# Nanobody substitutions against bacterial DNA polymerase III subunit alpha

Target sequence: MAGRLVTIKYVRTIKNEIMHFGTFFDSTGEFFDTVHFPQSLKNYPFRGDGVYLILGKVVEEFGFPSLEVKKMAKLPYKPSPKA

Starting nanobody, numbered sequentially like the target: QVQLVESGGGPVEAGGSLRLSCAASGRTSSIYLMAWFRQAPGKEREFLSVLNLVLDRTSIADSVKGRFTMSRDPAKITVYLQMNGLKPEDTAVYYCAARQANSDGFRGSDEDFLDWGQGTQVTVSS

All structures here are models, so each effect on binding is a prediction rather than a measurement.

## The three CDRs

The first variant is V54Y+R99K, compared with the template, the best design so far. Binder V54 in CDR2 rests on target K9, V11 and F21, while R99 in CDR3 grazes target F37. As far as binding goes, the pair is predicted to be neutral, and the template stays. Y54 covers the same residues as valine, and K99 forms a salt bridge with target E61, without evident benefit.

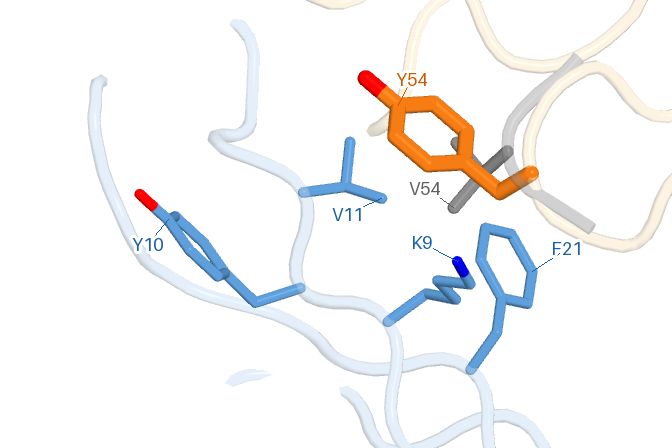
V54Y near target K9, V11 and F21, with the old side chain gray, the new one orange and target residues blue. These views use one predicted model apiece and draw its polar contacts as dashes; a bond that most other predictions lack is treated as absent in the text.

In S30Y+L55W, the serine in CDR1 hydrogen-bonds to the backbone of target R12 and T13, and the leucine in CDR2 lies against target F21 and D33. With these substitutions, predicted binding is poorer, and both are dropped. The model cannot place the binder reliably. Either large ring may crowd its site, but there are no dependable contacts to show it.

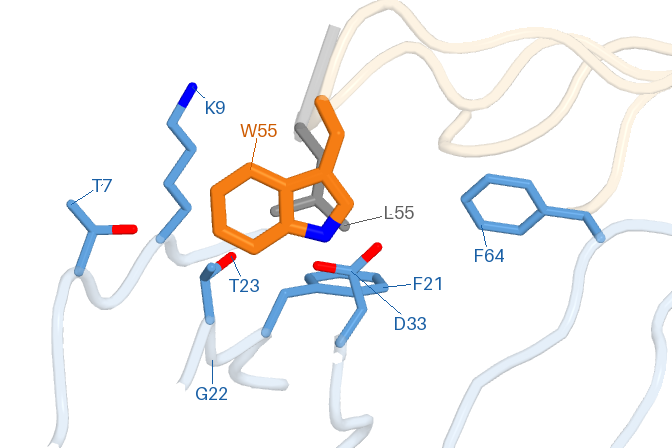
L55W beside target F21, G22, T23 and D33.

L33M changes a CDR1 leucine that only brushes target E61. Predicted binding is enhanced, and this variant becomes the template. M33 lies against target E61 and F64, while binder R99 gains a salt bridge to that glutamate. The flexible, unbranched methionine probably reaches a surface that leucine cannot.

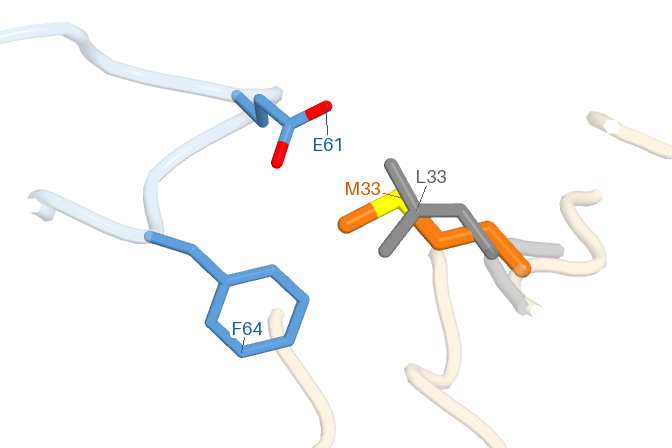
L33M with target E61 and F64.

## The CDR1 and CDR3 loops

S29Y+N102S alters two marginal contacts: binder S29 skims target V11 and R12, and N102 skims target T13, I14, M19 and F37. The variant is expected to bind about as well as the template and is set aside. Y29 meets target R12 and hydrogen-bonds to the I14 backbone, but binder S30 loses its bonds to the target backbone, perhaps cancelling the gain.

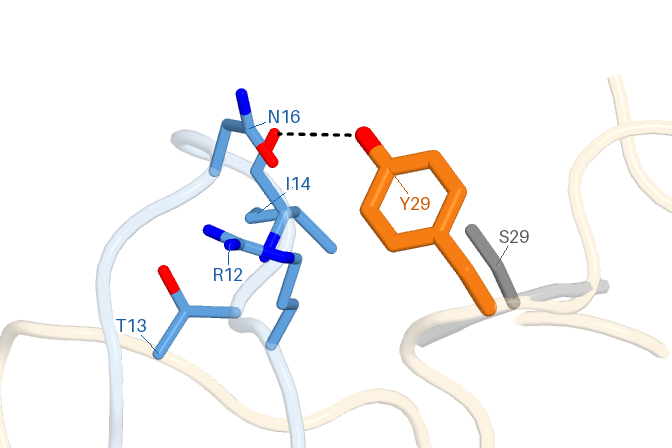
S29Y near target R12, T13, I14 and N16.

S109A removes a CDR3 hydroxyl at the fringe of target F62. The substitution is modelled as neutral and is not kept. A109 has no persistent contact, suggesting that the hydroxyl contributes little.

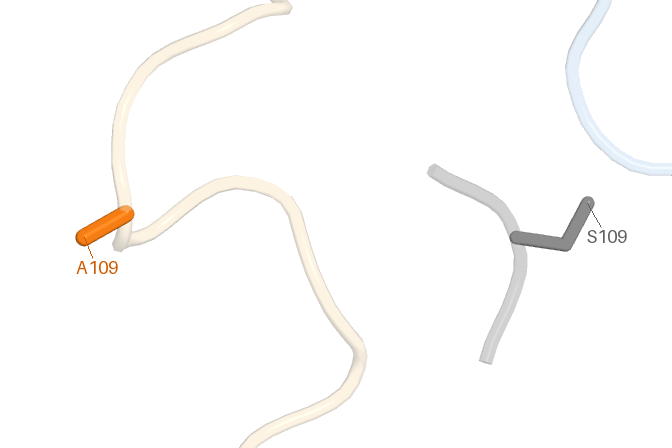
S109A, with the old binder overlaid on the new pose and no target residue close enough to draw.

## Around target D33, E61 and F64

R57K replaces a CDR2 arginine that forms a salt bridge with target D33 and leans on target F64. Binding is likely to be comparable, so the template stands. Lysine keeps both interactions, which suggests that either long, positive side chain will serve.

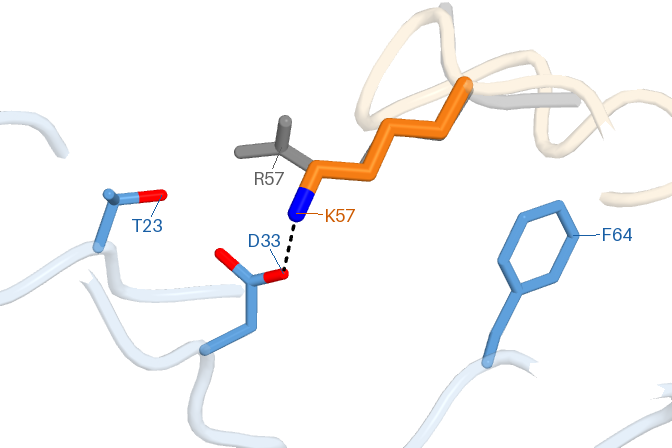
R57K with target T23, D33 and F64.

In M33R+G105T, the methionine contacts target E61 and F64, and the CDR3 glycine lies loosely near target F37 and E68. Computed binding is diminished, and the pair is rejected. R33 adds a salt bridge to target E61 and T105 a hydrogen bond to target E68, yet binder Y32 loses its hydrogen bond to E61. The arginine may compete for an already occupied glutamate, though threonine could also strain the loop.

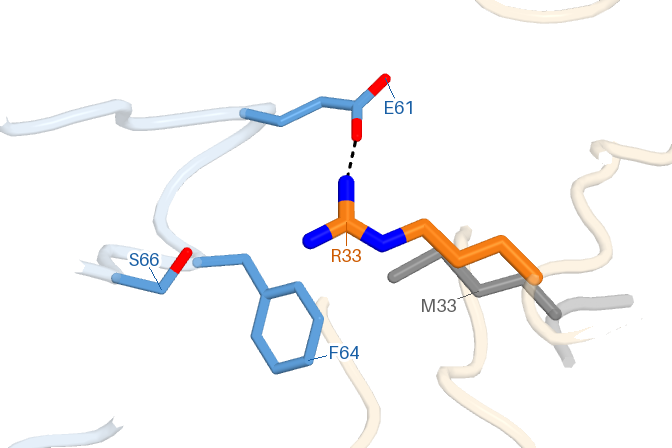
M33R among target E61, F64 and S66.

## The target's strands

S30D+V54G changes a serine that touches target T13 and I14 and bonds to the R12 and T13 backbone, plus a valine seated on target K9, Y10, V11 and F21. The variant is predicted to bind more loosely and is discarded. D30 retains only the contact with target T13, and G54 has no side chain to cover the strands. Either loss could account for the decline.

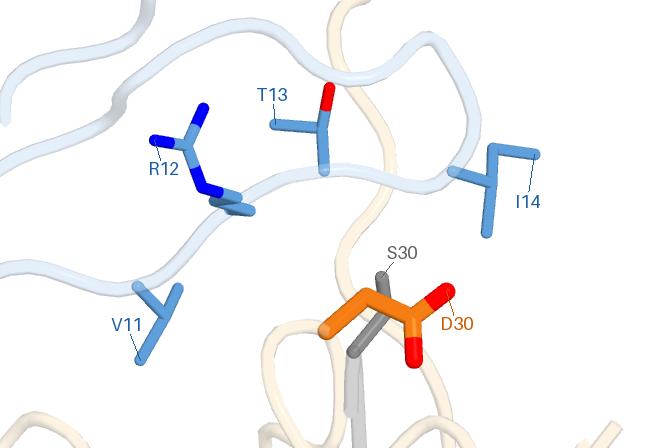
S30D beside target V11, R12, T13 and I14.

R57I+F106L replaces the arginine paired with target D33 and a CDR3 ring that spans target V35, F37, V59, E61 and E68. The predicted effect is detrimental, leaving the template unchanged. I57 still touches target F64 but cannot form a salt bridge, and L106 lies against only F37 and V59 of the target patch. Lost charge pairing and reduced burial are both plausible causes.

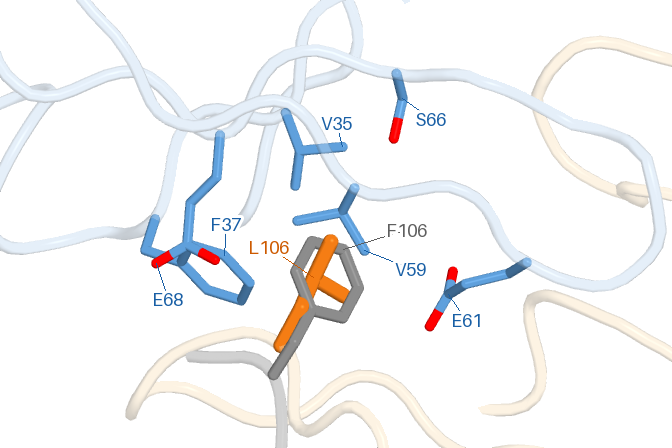
F106L facing target V35, F37, V59 and E61.

V54P+A101V revisits the valine over target K9 to V11 and F21, together with a CDR3 alanine that touches target T13 and shares a backbone hydrogen bond with I14. Binding is likely to be poorer, and neither substitution is kept. V101 preserves that bond and reaches target M19, but P54 retains only target F21, and binder S30 loses its backbone partners. Proline may distort CDR2, or the added bulk may displace CDR1.

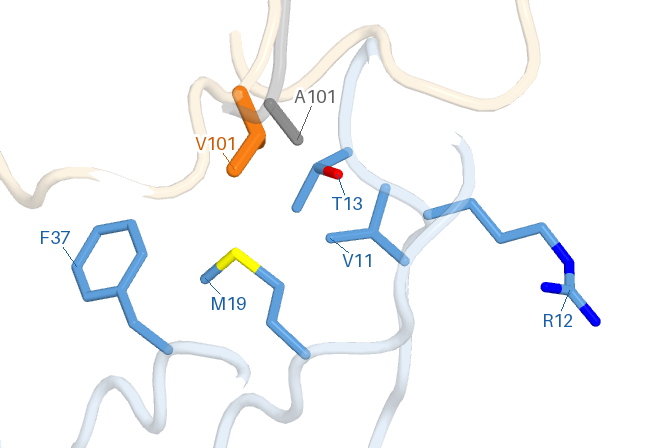
A101V near target V11, T13, M19 and F37.

S29F+N102Y places rings where serine skims target V11 and R12 and asparagine skims target T13, I14, M19 and F37. Modelled binding is enhanced, making this the new template. F29 lies along target R12 and I14, and Y102 also meets I14. Burying this nonpolar side chain may outweigh the loss of binder S30's hydrogen bonds. The difference from S29Y+N102S cannot be assigned to either position alone.

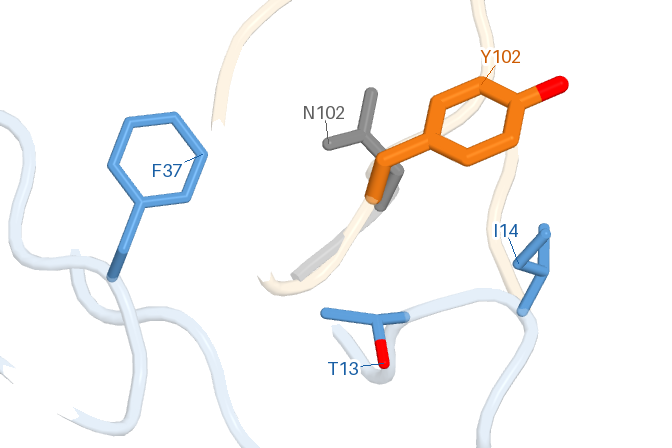
N102Y with target T13, I14 and F37.

## The target's aromatic and acidic surface

In L55R+F113Y, the leucine rests against target F21 and D33, and the CDR3 phenylalanine against target F62. The variant is predicted to bind more tightly and takes over as template. R55 keeps leucine's contacts, forms a salt bridge with target D33 and hydrogen-bonds to the backbone of G22 and T34. Y113 leaves the interface, while binder M33 and D110 engage target F62. Arginine's fit to this partly acidic site is the likelier explanation, although it is not tested alone.

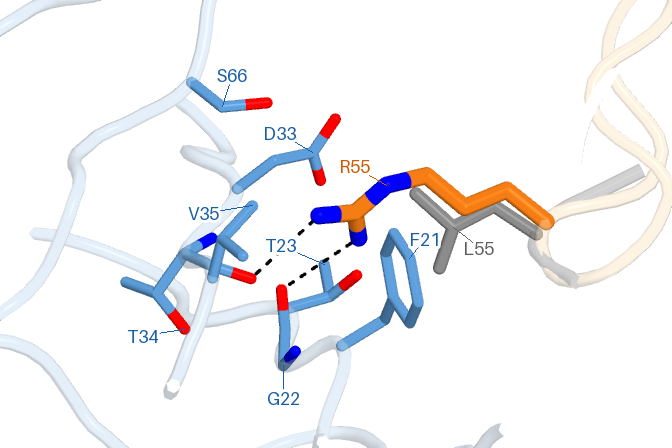
L55R among target F21, G22, D33 and T34.

Y32K+S59L replaces a CDR1 tyrosine that contacts target F21 and hydrogen-bonds to E61, and a CDR2 serine against target F64. The pair is computed to be detrimental and is dropped. K32 forms a salt bridge with target E61 but abandons F21, while L59 touches target G63 and F64. Binder F106 also loses part of its footprint. A charge may be a poor substitute for a ring that offers both packing and a hydrogen bond.

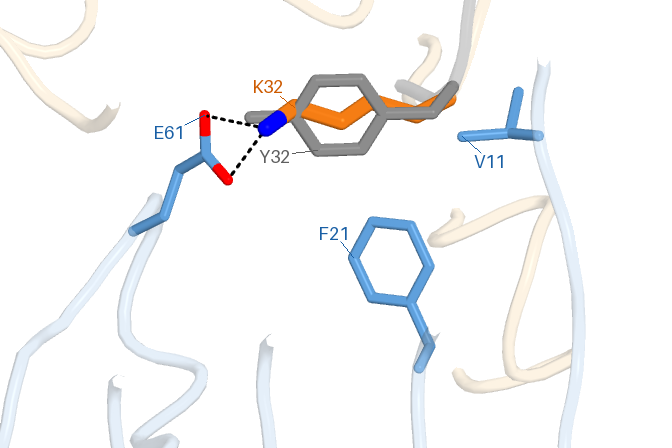
Y32K with target V11, F21 and E61.

## The target's T13–I14 edge and F62 loop

S30R lengthens a residue that now simply rests against target T13 and I14. Binding is expected to be poorer, so serine stays. R30 keeps those contacts and bonds to the target T13 backbone, but binder R27 loses its bond to the I14 backbone. Together with the tyrosine and aspartate variants, this suggests that a small, uncharged residue best suits position 30.

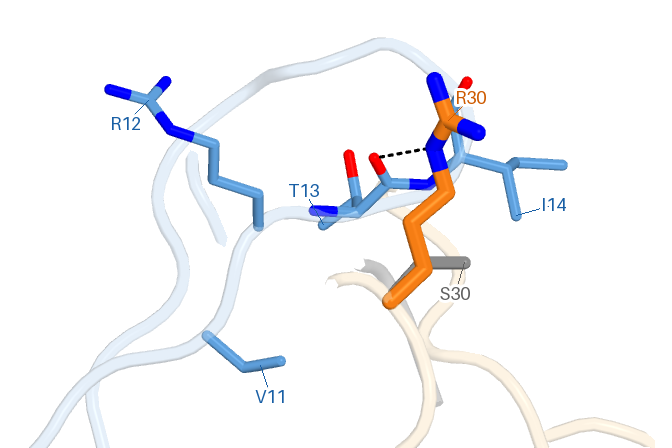
S30R alongside target V11, R12, T13 and I14.

In R99V+D110E, the arginine forms a salt bridge with target E61, and the CDR3 aspartate touches target F62 and hydrogen-bonds to its backbone. Predicted binding is greatly diminished, and the pair is rejected. V99 reaches target F62 but cannot pair with E61, while the longer E110 hardly meets F62. Losing both polar anchors probably unsettles CDR3, though their shares cannot be separated.

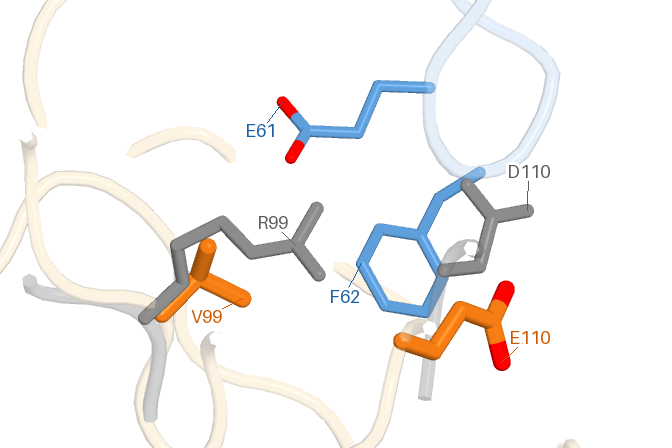
R99V+D110E near target E61 and F62, with the old binder overlaid on the new pose.

V54F+S103Y enlarges the valine against target K9 and F21 and a CDR3 serine that hydrogen-bonds to target T13 and E17. The variant is modelled as binding more loosely and is not adopted. F54 adds target V11, and Y103 touches target T13, K15 and P38 but makes neither hydrogen bond. Since a ring at position 54 was tolerated in V54Y+R99K, the lost bonds are the stronger suspect.

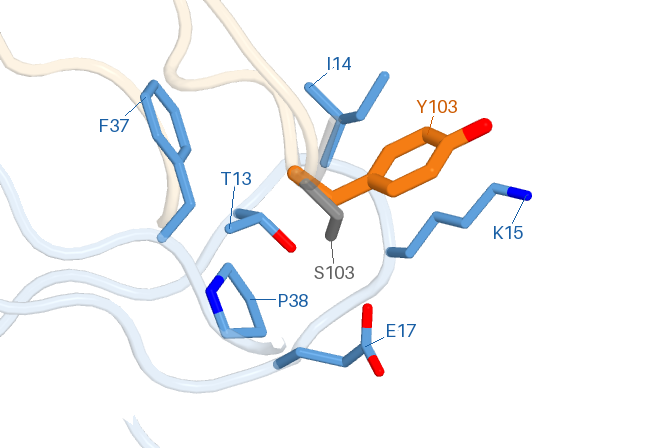
S103Y near target T13, K15, E17 and P38.

F106H+D110Y changes the ring spanning target V35, F37, V59, E61 and E68, and the aspartate at target F62. The predicted effect is detrimental, and the template is retained. Y110 keeps the bond to the target F62 backbone and also touches E61, but H106 makes no lasting contact. Histidine is probably too small and polar for this largely hydrophobic patch.

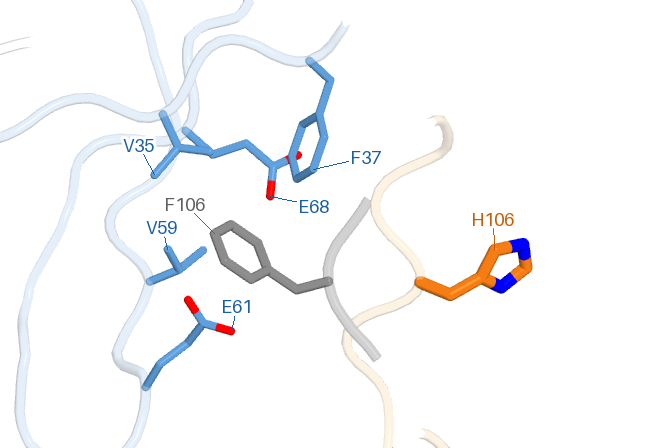
F106H facing target V35, F37, V59, E61 and E68.

## The complete interface

The best design carries S29F+L33M+L55R+N102Y+F113Y. It is predicted to bind far better than the starting nanobody, and its interface is modelled with confidence.

Final sequence: QVQLVESGGGPVEAGGSLRLSCAASGRTFSIYMMAWFRQAPGKEREFLSVLNLVRDRTSIADSVKGRFTMSRDPAKITVYLQMNGLKPEDTAVYYCAARQAYSDGFRGSDEDYLDWGQGTQVTVSS

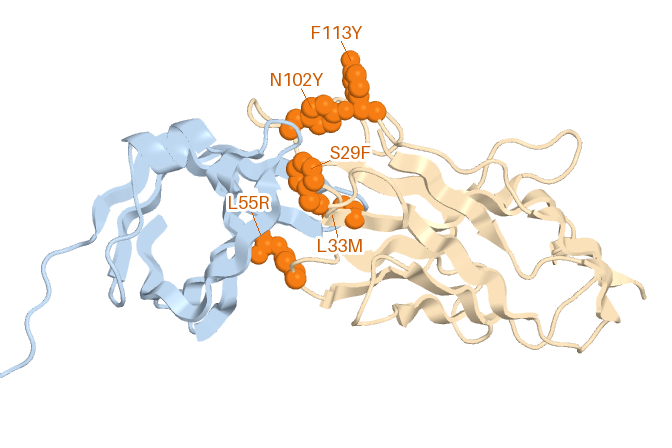
The final complex, with the target pale blue, the binder pale orange and side chains that differ from the start as orange spheres.

The predictions favor nonpolar cover for the target's hydrophobic patches. Binder F106 spans target V35, F37 and V59, and Y32 and V54 meet target F21. M33, with the binder's framework F37 and F47, surrounds target F62. Rings at binder positions 29 and 102, favored as a pair, flank target R12 and I14.

They also favor well-placed polar partners: arginine at binder position 55 and arginine or lysine at 57 for target D33, and a positive residue at 99 for target E61. Binder S103 bonds to target T13 and E17, while A101 and D110 bond to the target backbone at I14 and F62.

The models argue against bulk or charge at binder position 30. With less certainty, because these substitutions come in pairs, they also disfavor glycine or proline at 54, tryptophan at 55, a ring at 103, a smaller or more polar residue at 106, and positive charge at 32 or 33. Above all, they warn against giving up R99 and D110 together.